# Side-chain preferences of a minibinder against a DUF1508 protein

The surface covered by the binder was a set of strands and adjoining loops on a DUF1508 domain-containing protein from Bacteroidota. It presented a mixture of nonpolar, polar and charged side chains.

Target sequence: MAKFVISKRTNGEFQFSLKDDSGKILLGSEGYTTHAAVKNGVESVKKNALIEAHIEKKESSNGKFFFNVKASNGQVVATSHLHDTDAHRAEIIEAIKEAEHAPVEDETV

Starting binder, a helical design of 73 residues: MSAKKRIREELEEARKRLEEIGDDAKVAMMDFYLAMLENYADGDEDDEDALTEEDIEFFETAIQYAKEYLKKQ

Backbone model:
């Protein structure tokens, strides 16, 4: 079962990731300046991961596949890692729908 | 060379070394940073890109951490 992990970057900013059972990062966030903001980001992913129109599929300049989860205002709230194939990206898009119920592990408290 | 292109090359090099030693979790971490980097606009012909100094520091910190980890392997 996947879980959210809230952690602190070396520069003091907060960040979250969604990790699978093996510890592999499925989604990660940019840095947030406050703890409240990173918690809001986690909740935003939970809501928006279920909304197909808020999943932005992209290809890297090297031909790899990834996607963003976007909020209603178009802001990117999380980014997947690169995948070798479109099929692997599709698997992760499906898997992150479980994020709605994923537990949150807050390592900053 | 643009900061984005330089950072991409360093992340890819670190990723290759991590893959050679079989550290799948850290390979996925590099792939995450590579995907994040792709969200920034390219510095095409005018050599400018959308990366701020703070963005550059973020990516370079990730690269340095990976290099230090690899040095201990």

Each variant was made from the current lead, the best design up to that point, and ranked against it. Every verdict on binding was a prediction drawn from a modelled interface, with structures and outcomes alike computed rather than measured.

## 1. Positions 26 and 32

The first step changed K to Y at position 26 and F to M at position 32, both in the binder's second helix, and was predicted to be very helpful. The starting design had no reliable placement on the target, whereas this variant did. Binder M32 lay against target I25, G28, S80 and H81, while binder Y26 made no lasting contact. Flexible methionine may have fitted this patch better than a rigid ring, although neither change was tested alone. The variant became the current lead, carrying both changes forward.

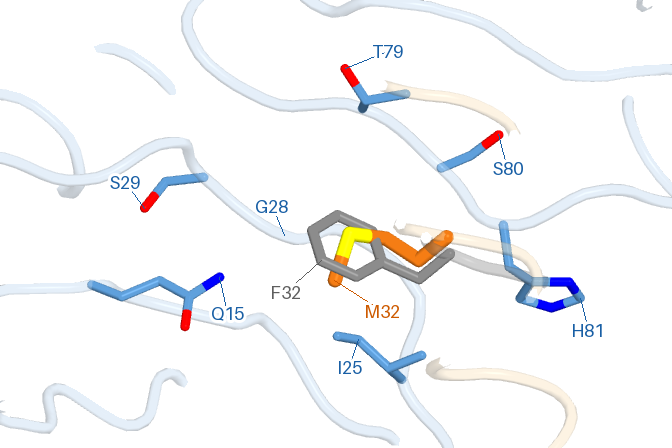
F to M at binder position 32, with the old side chain gray, the new one orange, and target residues including I25, G28, S80 and H81 blue. Only one of the repeated predictions is pictured each time, with dashes for its possible hydrogen bonds; the discussion ignores those that don't recur across predictions.

## 2. Positions 8 and 34

Changing R to L at position 8, in the first helix, and L to E at position 34, in the second, was predicted to be very harmful. Binder R8 had only grazed target S61, as binder L34 had target L82, yet the variant could not be placed with confidence. Such marginal contacts did not explain the loss, and neither change was kept.

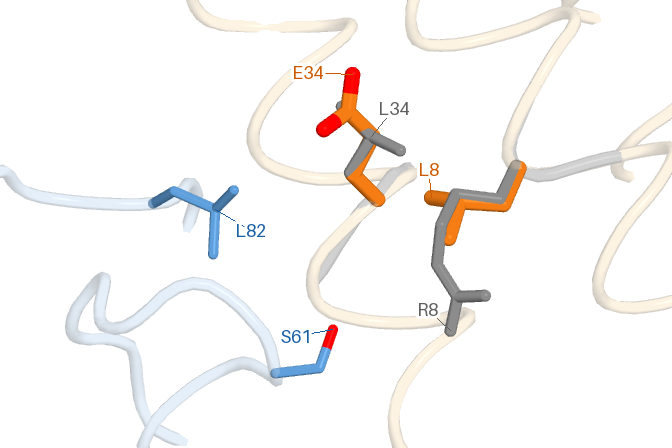
L to E at position 34 and R to L at position 8, overlaid on the earlier pose beside target S61 and L82.

## 3. Positions 28 and 62

This step paired A to Y at position 28, in the second helix, with A to I at position 62, in the third, and was predicted to be strongly harmful. Binder A28 had rested against target K24 and H81, and binder A62 had just reached target R9. The variant had no dependable binding arrangement and was dropped. Either larger side chain could have crowded a space suited to alanine.

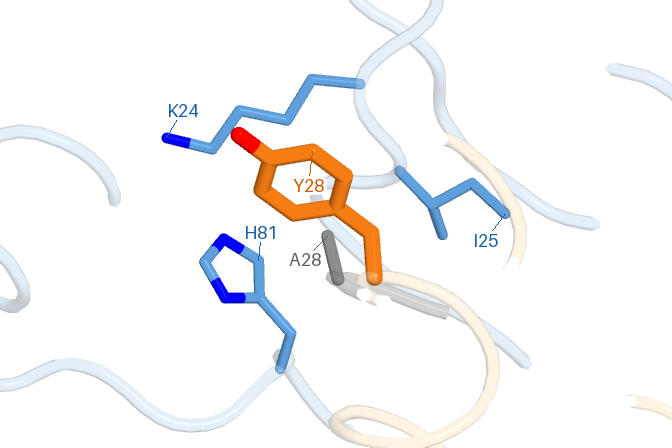
A to Y at position 28, with target K24, I25 and H81.

## 4. Position 40

A change of Y to L at position 40, in a binder loop, was predicted to be very harmful. The tyrosine had formed a hydrogen bond with target E30, which a leucine side chain cannot do. Losing that bond plausibly explained why the binder's placement became uncertain. Tyrosine was retained.

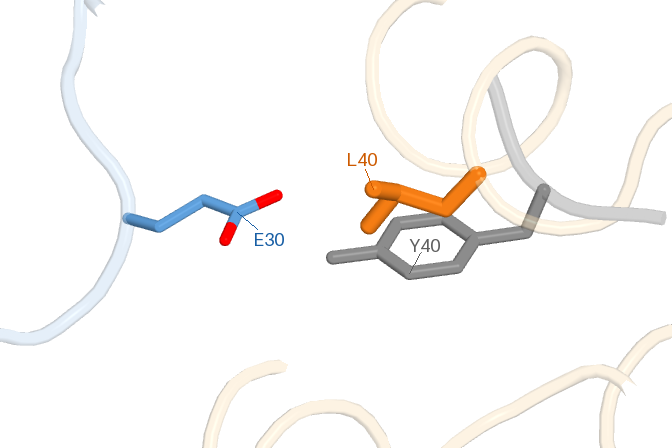
Y to L at position 40, overlaid on the earlier pose beside target E30.

## 5. Position 38

In the second helix, E to Y at position 38 was predicted to be harmful. The glutamate had lain against target S60 and F66 and hydrogen-bonded to target S61, including its backbone. Tyrosine preserved the packing and reached target L82, but gave up those bonds. A new bond from binder D42 to the backbone of target S61 apparently did not compensate, and the current lead stood.

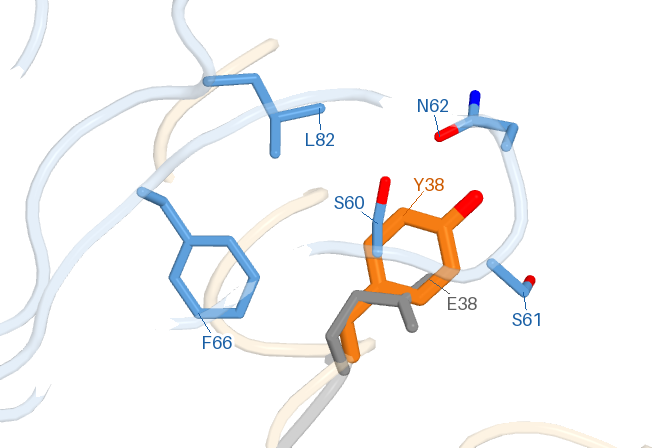
E to Y at position 38, with target S60, S61, F66 and L82.

## 6. Position 31, arginine

Changing D to R at position 31, also in the second helix, was predicted to be severely harmful. The aspartate had sat against target H81 and L82, and with arginine no convincing complex emerged. Greater length or reversed charge could have been responsible. The change was discarded.

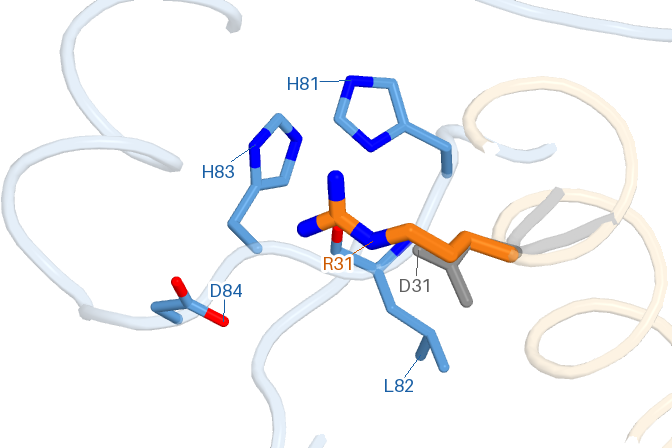
D to R at position 31, overlaid on the earlier pose near target H81, L82, H83 and D84.

## 7. Position 31, alanine

The next change, D to A at position 31, was predicted to be very harmful too. Alanine removed the carboxylate from beside target H81 and L82, and the binder lost its well-defined placement. Because a smaller residue also fared badly, excess bulk could not be the whole explanation at this position. Aspartate stayed.

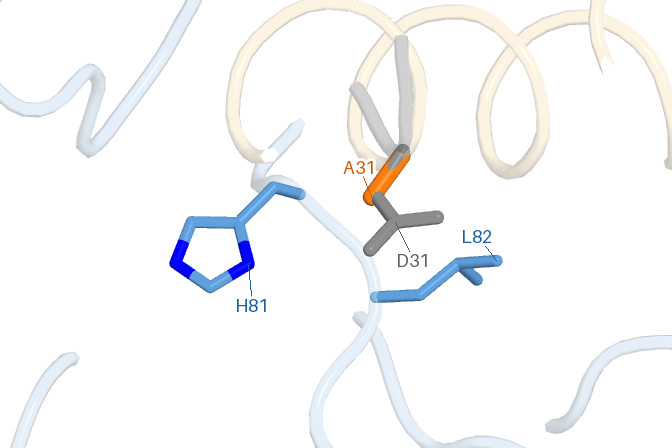
D to A at position 31, overlaid on the earlier pose beside target H81 and L82.

## 8. Position 33

Y to Q at position 33, in the second helix, was predicted to be highly harmful and was not kept. The tyrosine had hydrogen-bonded to target R9 and Q15, and without it the modelled complex was unreliable. Glutamine can also form hydrogen bonds, but it probably lacked the reach and rigidity that the ring gave the hydroxyl.

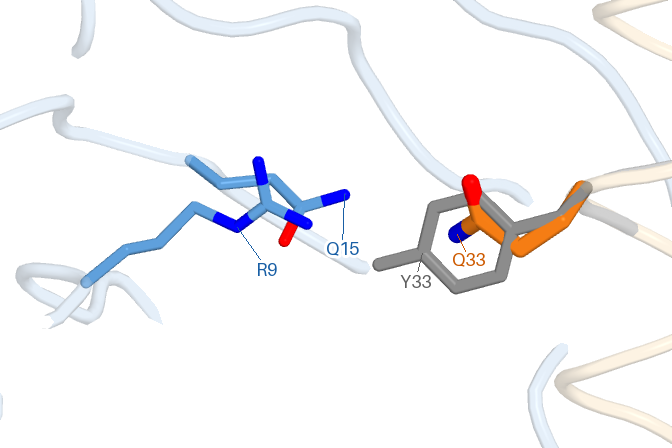
Y to Q at position 33, overlaid on the earlier pose beside target R9 and Q15.

## 9. Position 31, tyrosine

This step changed D to Y at position 31 and was predicted to be very harmful. Tyrosine kept contact with target L82, added a backbone-to-backbone hydrogen bond there, and exchanged target H81 for K64. Elsewhere, binder M29 gained contact with target I25, while binder M32 lost target S80. Together with the arginine and alanine results, this suggested that the site favored a short, acidic side chain, so the current lead kept it.

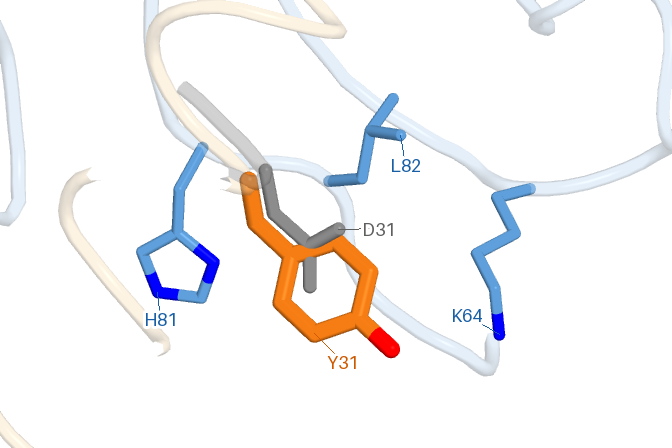
D to Y at position 31, with target K64, H81 and L82.

## 10. Positions 34 and 35

Neighboring changes in the second helix, L to I at position 34 and A to Q at position 35, were together predicted to be strongly harmful. Binder L34 had only brushed target L82, whereas binder A35 had nestled against target F66 and L82. The variant found no trustworthy placement and was set aside. Glutamine may have been too large and polar for this patch, or isoleucine less suited to the helix.

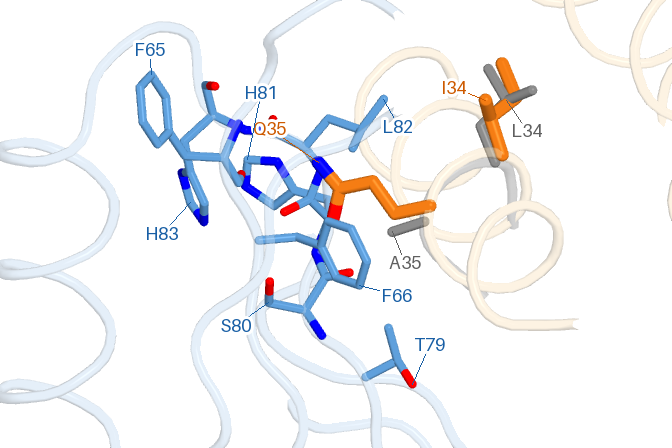
A to Q at position 35 and L to I at position 34, overlaid on the earlier pose near target F66, H81 and L82.

## 11. Positions 35 and 39

Combining A to E at position 35 with N to Y at position 39, both in the second helix, was predicted to be very harmful. Binder A35 had touched target F66 and L82, and binder N39 had hydrogen-bonded to target K58, N68 and T79. The resulting complex was too uncertain to interpret. A charge against nonpolar residues or the loss of the amide's bonds could each have been costly. Neither change was retained.

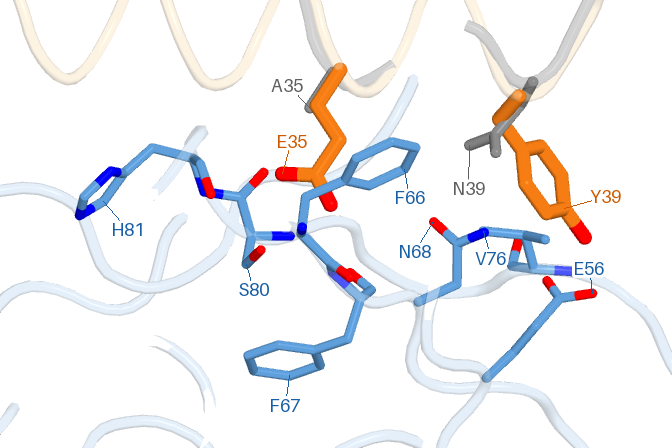
N to Y at position 39 and A to E at position 35, overlaid on the earlier pose near target F66, N68 and V76.

## 12. Position 36

M to E at position 36 was predicted to be severely harmful. From the second helix, the methionine had lain across target G28, S29 and T79, and its replacement left the binder without a clear placement. Burying a carboxylate there, near target E30, would probably have cost both hydration and some charge repulsion. Methionine remained.

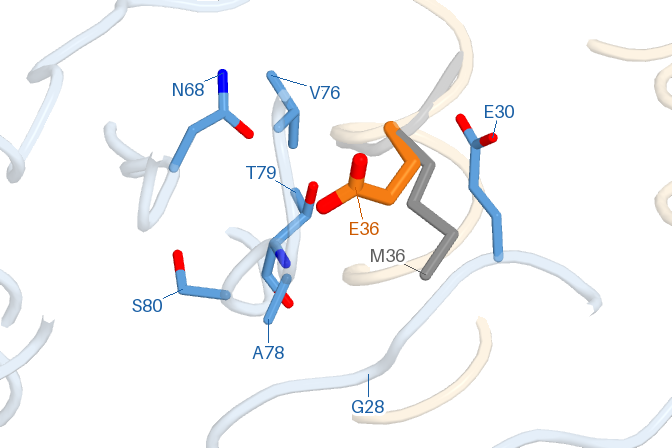
M to E at position 36, overlaid on the earlier pose near target G28, E30 and T79.

## 13. Position 55

In the third helix, D to E at position 55 was predicted to be helpful. The aspartate had held its negative charge close to target E30, whereas the glutamate made no persistent target contact. The longer side chain may have let the charge swing away, and glutamate also generally suits helices better. This variant became the current lead.

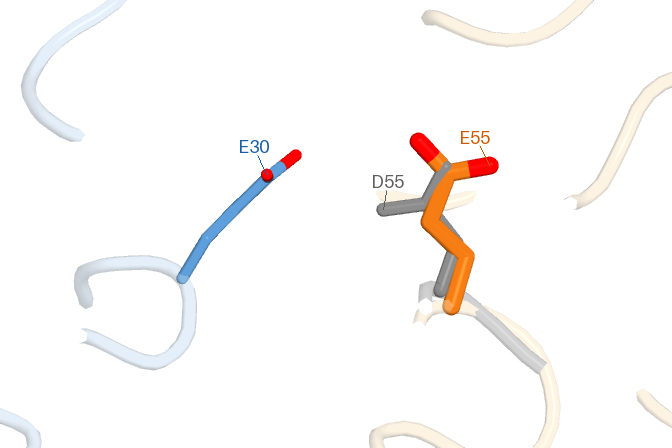
D to E at position 55, with target E30.

## 14. Positions 58 and 61

Changing F to M at position 58 and T to E at position 61, both in the third helix, was predicted to be harmful. Binder F58 had contacted target R9, Q15, E30 and G31, with a backbone hydrogen bond to R9. Methionine retained only the packing against R9 and E30. Binder E61 kept threonine's contact with target R9 and added packing and hydrogen bonds with target T10.

Elsewhere, binder Y33 lost its bond to target Q15, binder Y65 its bond to the target T10 backbone, and binder E57 its contact with target N11. Binder L34 settled against target L82, but binder E55 came close to the like charge of target E30. The losses apparently outweighed the gains, and the pair was dropped.

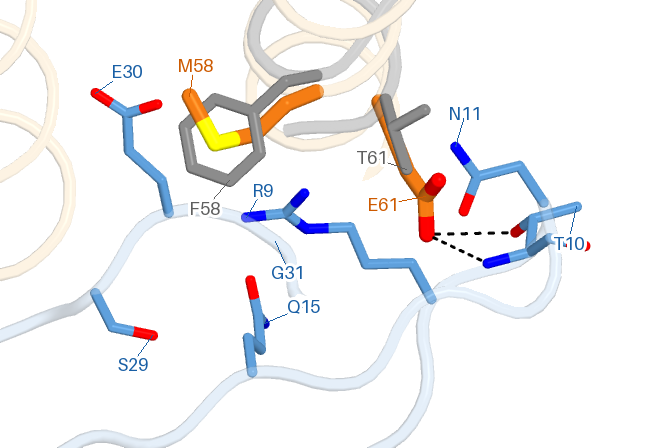
F to M at position 58 and T to E at position 61, with target R9, T10, Q15 and E30.

## 15. Positions 38 and 58

E to N at position 38, together with F to E at position 58, was predicted to be very harmful. No reliable complex was obtained, and the current lead was unchanged. Asparagine may have been too short to maintain the bonds to target S61. The other change replaced a broadly packed ring with a negative charge near target E30, so either could have contributed.

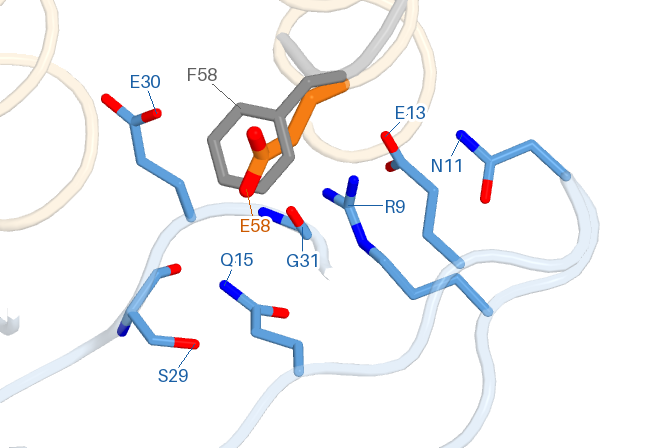
F to E at position 58, overlaid on the earlier pose near target R9, Q15, E30 and G31.

## 16. Position 61

On its own, T to E at position 61 was predicted to be harmful. Threonine had simply leaned on target R9, while glutamate added a salt bridge to it, along with packing and hydrogen bonds to target T10. However, binder Y65 lost its bond to the T10 backbone, binder E57 lost target N11, and binder F58 lost target G31, though binder M29 gained target I25. Attractive local contacts seemed to have come at their neighbors' expense, and threonine stayed. The decline in step 14 therefore could not be assigned specifically to position 58.

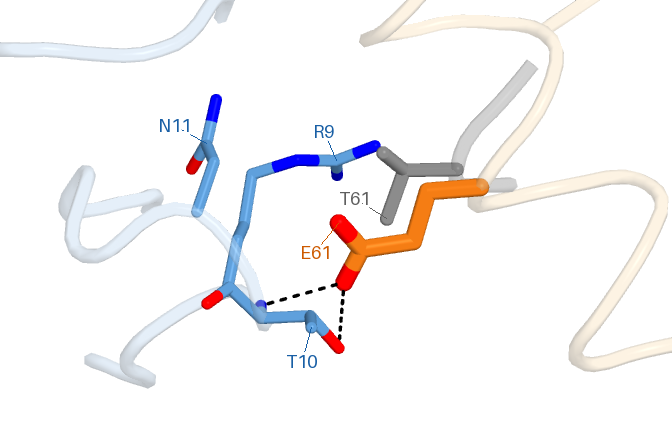
T to E at position 61, with target R9, T10 and N11.

## 17. Positions 39 and 58

This step joined N to F at position 39 with F to E at position 58 and was predicted to be highly harmful. The variant could not be positioned convincingly and was discarded. Phenylalanine could not reproduce the asparagine's hydrogen bonds to target K58, N68 and T79, and glutamate again removed the ring beside target R9 and E30. Their separate effects remained unresolved.

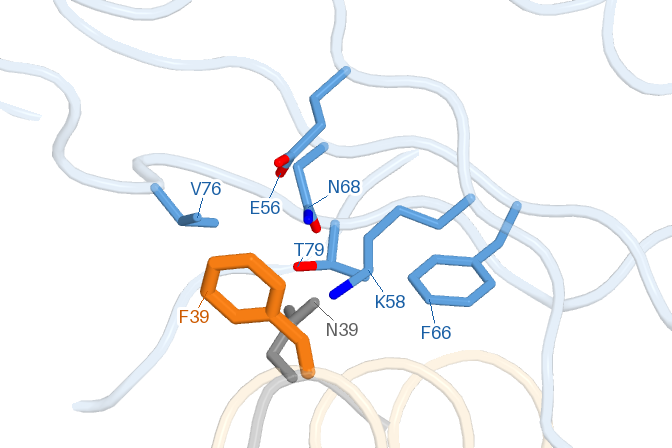
N to F at position 39, overlaid on the earlier pose near target K58, F66, N68 and T79.

## 18. Position 32

Changing M to T at position 32 was predicted to be very harmful. Threonine still touched target I25 and H81 but no longer reached G28 or S80, and binder M36 shifted from target E30 to G28. The short, branched side chain probably underfilled the patch that methionine had spanned. The change was not kept.

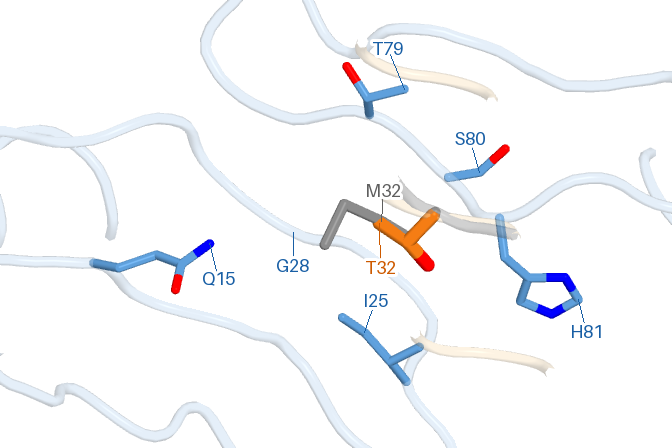
M to T at position 32, with target I25, G28, S80 and H81.

## 19. Position 29

M to L at position 29, in the second helix, was predicted to be strongly harmful. The methionine had made only glancing contact with target I25, yet leucine left the binder's placement in doubt. The contacts did not account for so large an effect. Methionine was retained.

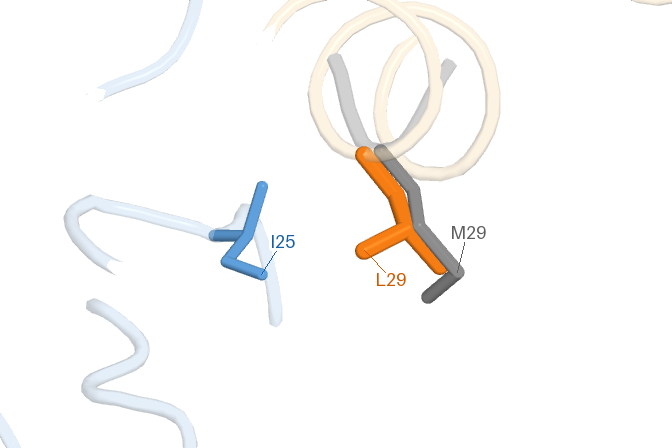
M to L at position 29, overlaid on the earlier pose beside target I25.

## The best design and what the predictions favored

The best design was the variant from step 13, predicted to be far better than the start. It carried K to Y at position 26, F to M at position 32 and D to E at position 55, and its interface was modelled with confidence.

Final sequence: MSAKKRIREELEEARKRLEEIGDDAYVAMMDMYLAMLENYADGDEDDEDALTEEEIEFFETAIQYAKEYLKKQ

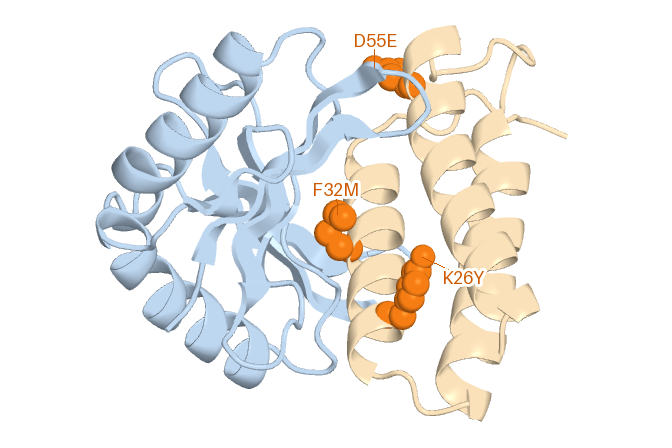
The final complex, with the target pale blue, the binder pale orange, and side chains that differ from the start shown as orange spheres.

Along the binder's second helix, the predictions favored long, flexible, nonpolar side chains at M32, against target I25, G28, S80 and H81, and at M36, against target E30 and T79. Around these they favored a short acidic residue at binder position 31 and hydrogen-bonding groups of suitable reach: binder Y33 for target Q15, binder E38 for target S61, and binder Y40, in the loop, for target E30. Binder M29 was preferred to leucine for reasons that remained unclear.

Evidence from paired changes, and therefore less certain, supported small residues at binder positions 28 and 35, an amide at 39 facing target K58, N68 and T79, and an aromatic ring at 58 beside target R9. Nearby, the predictions preferred threonine to glutamate at binder position 61. Overall, they argued against placing negative charge close to target E30, enlarging the closely packed alanines, or adding contacts at the cost of existing hydrogen bonds.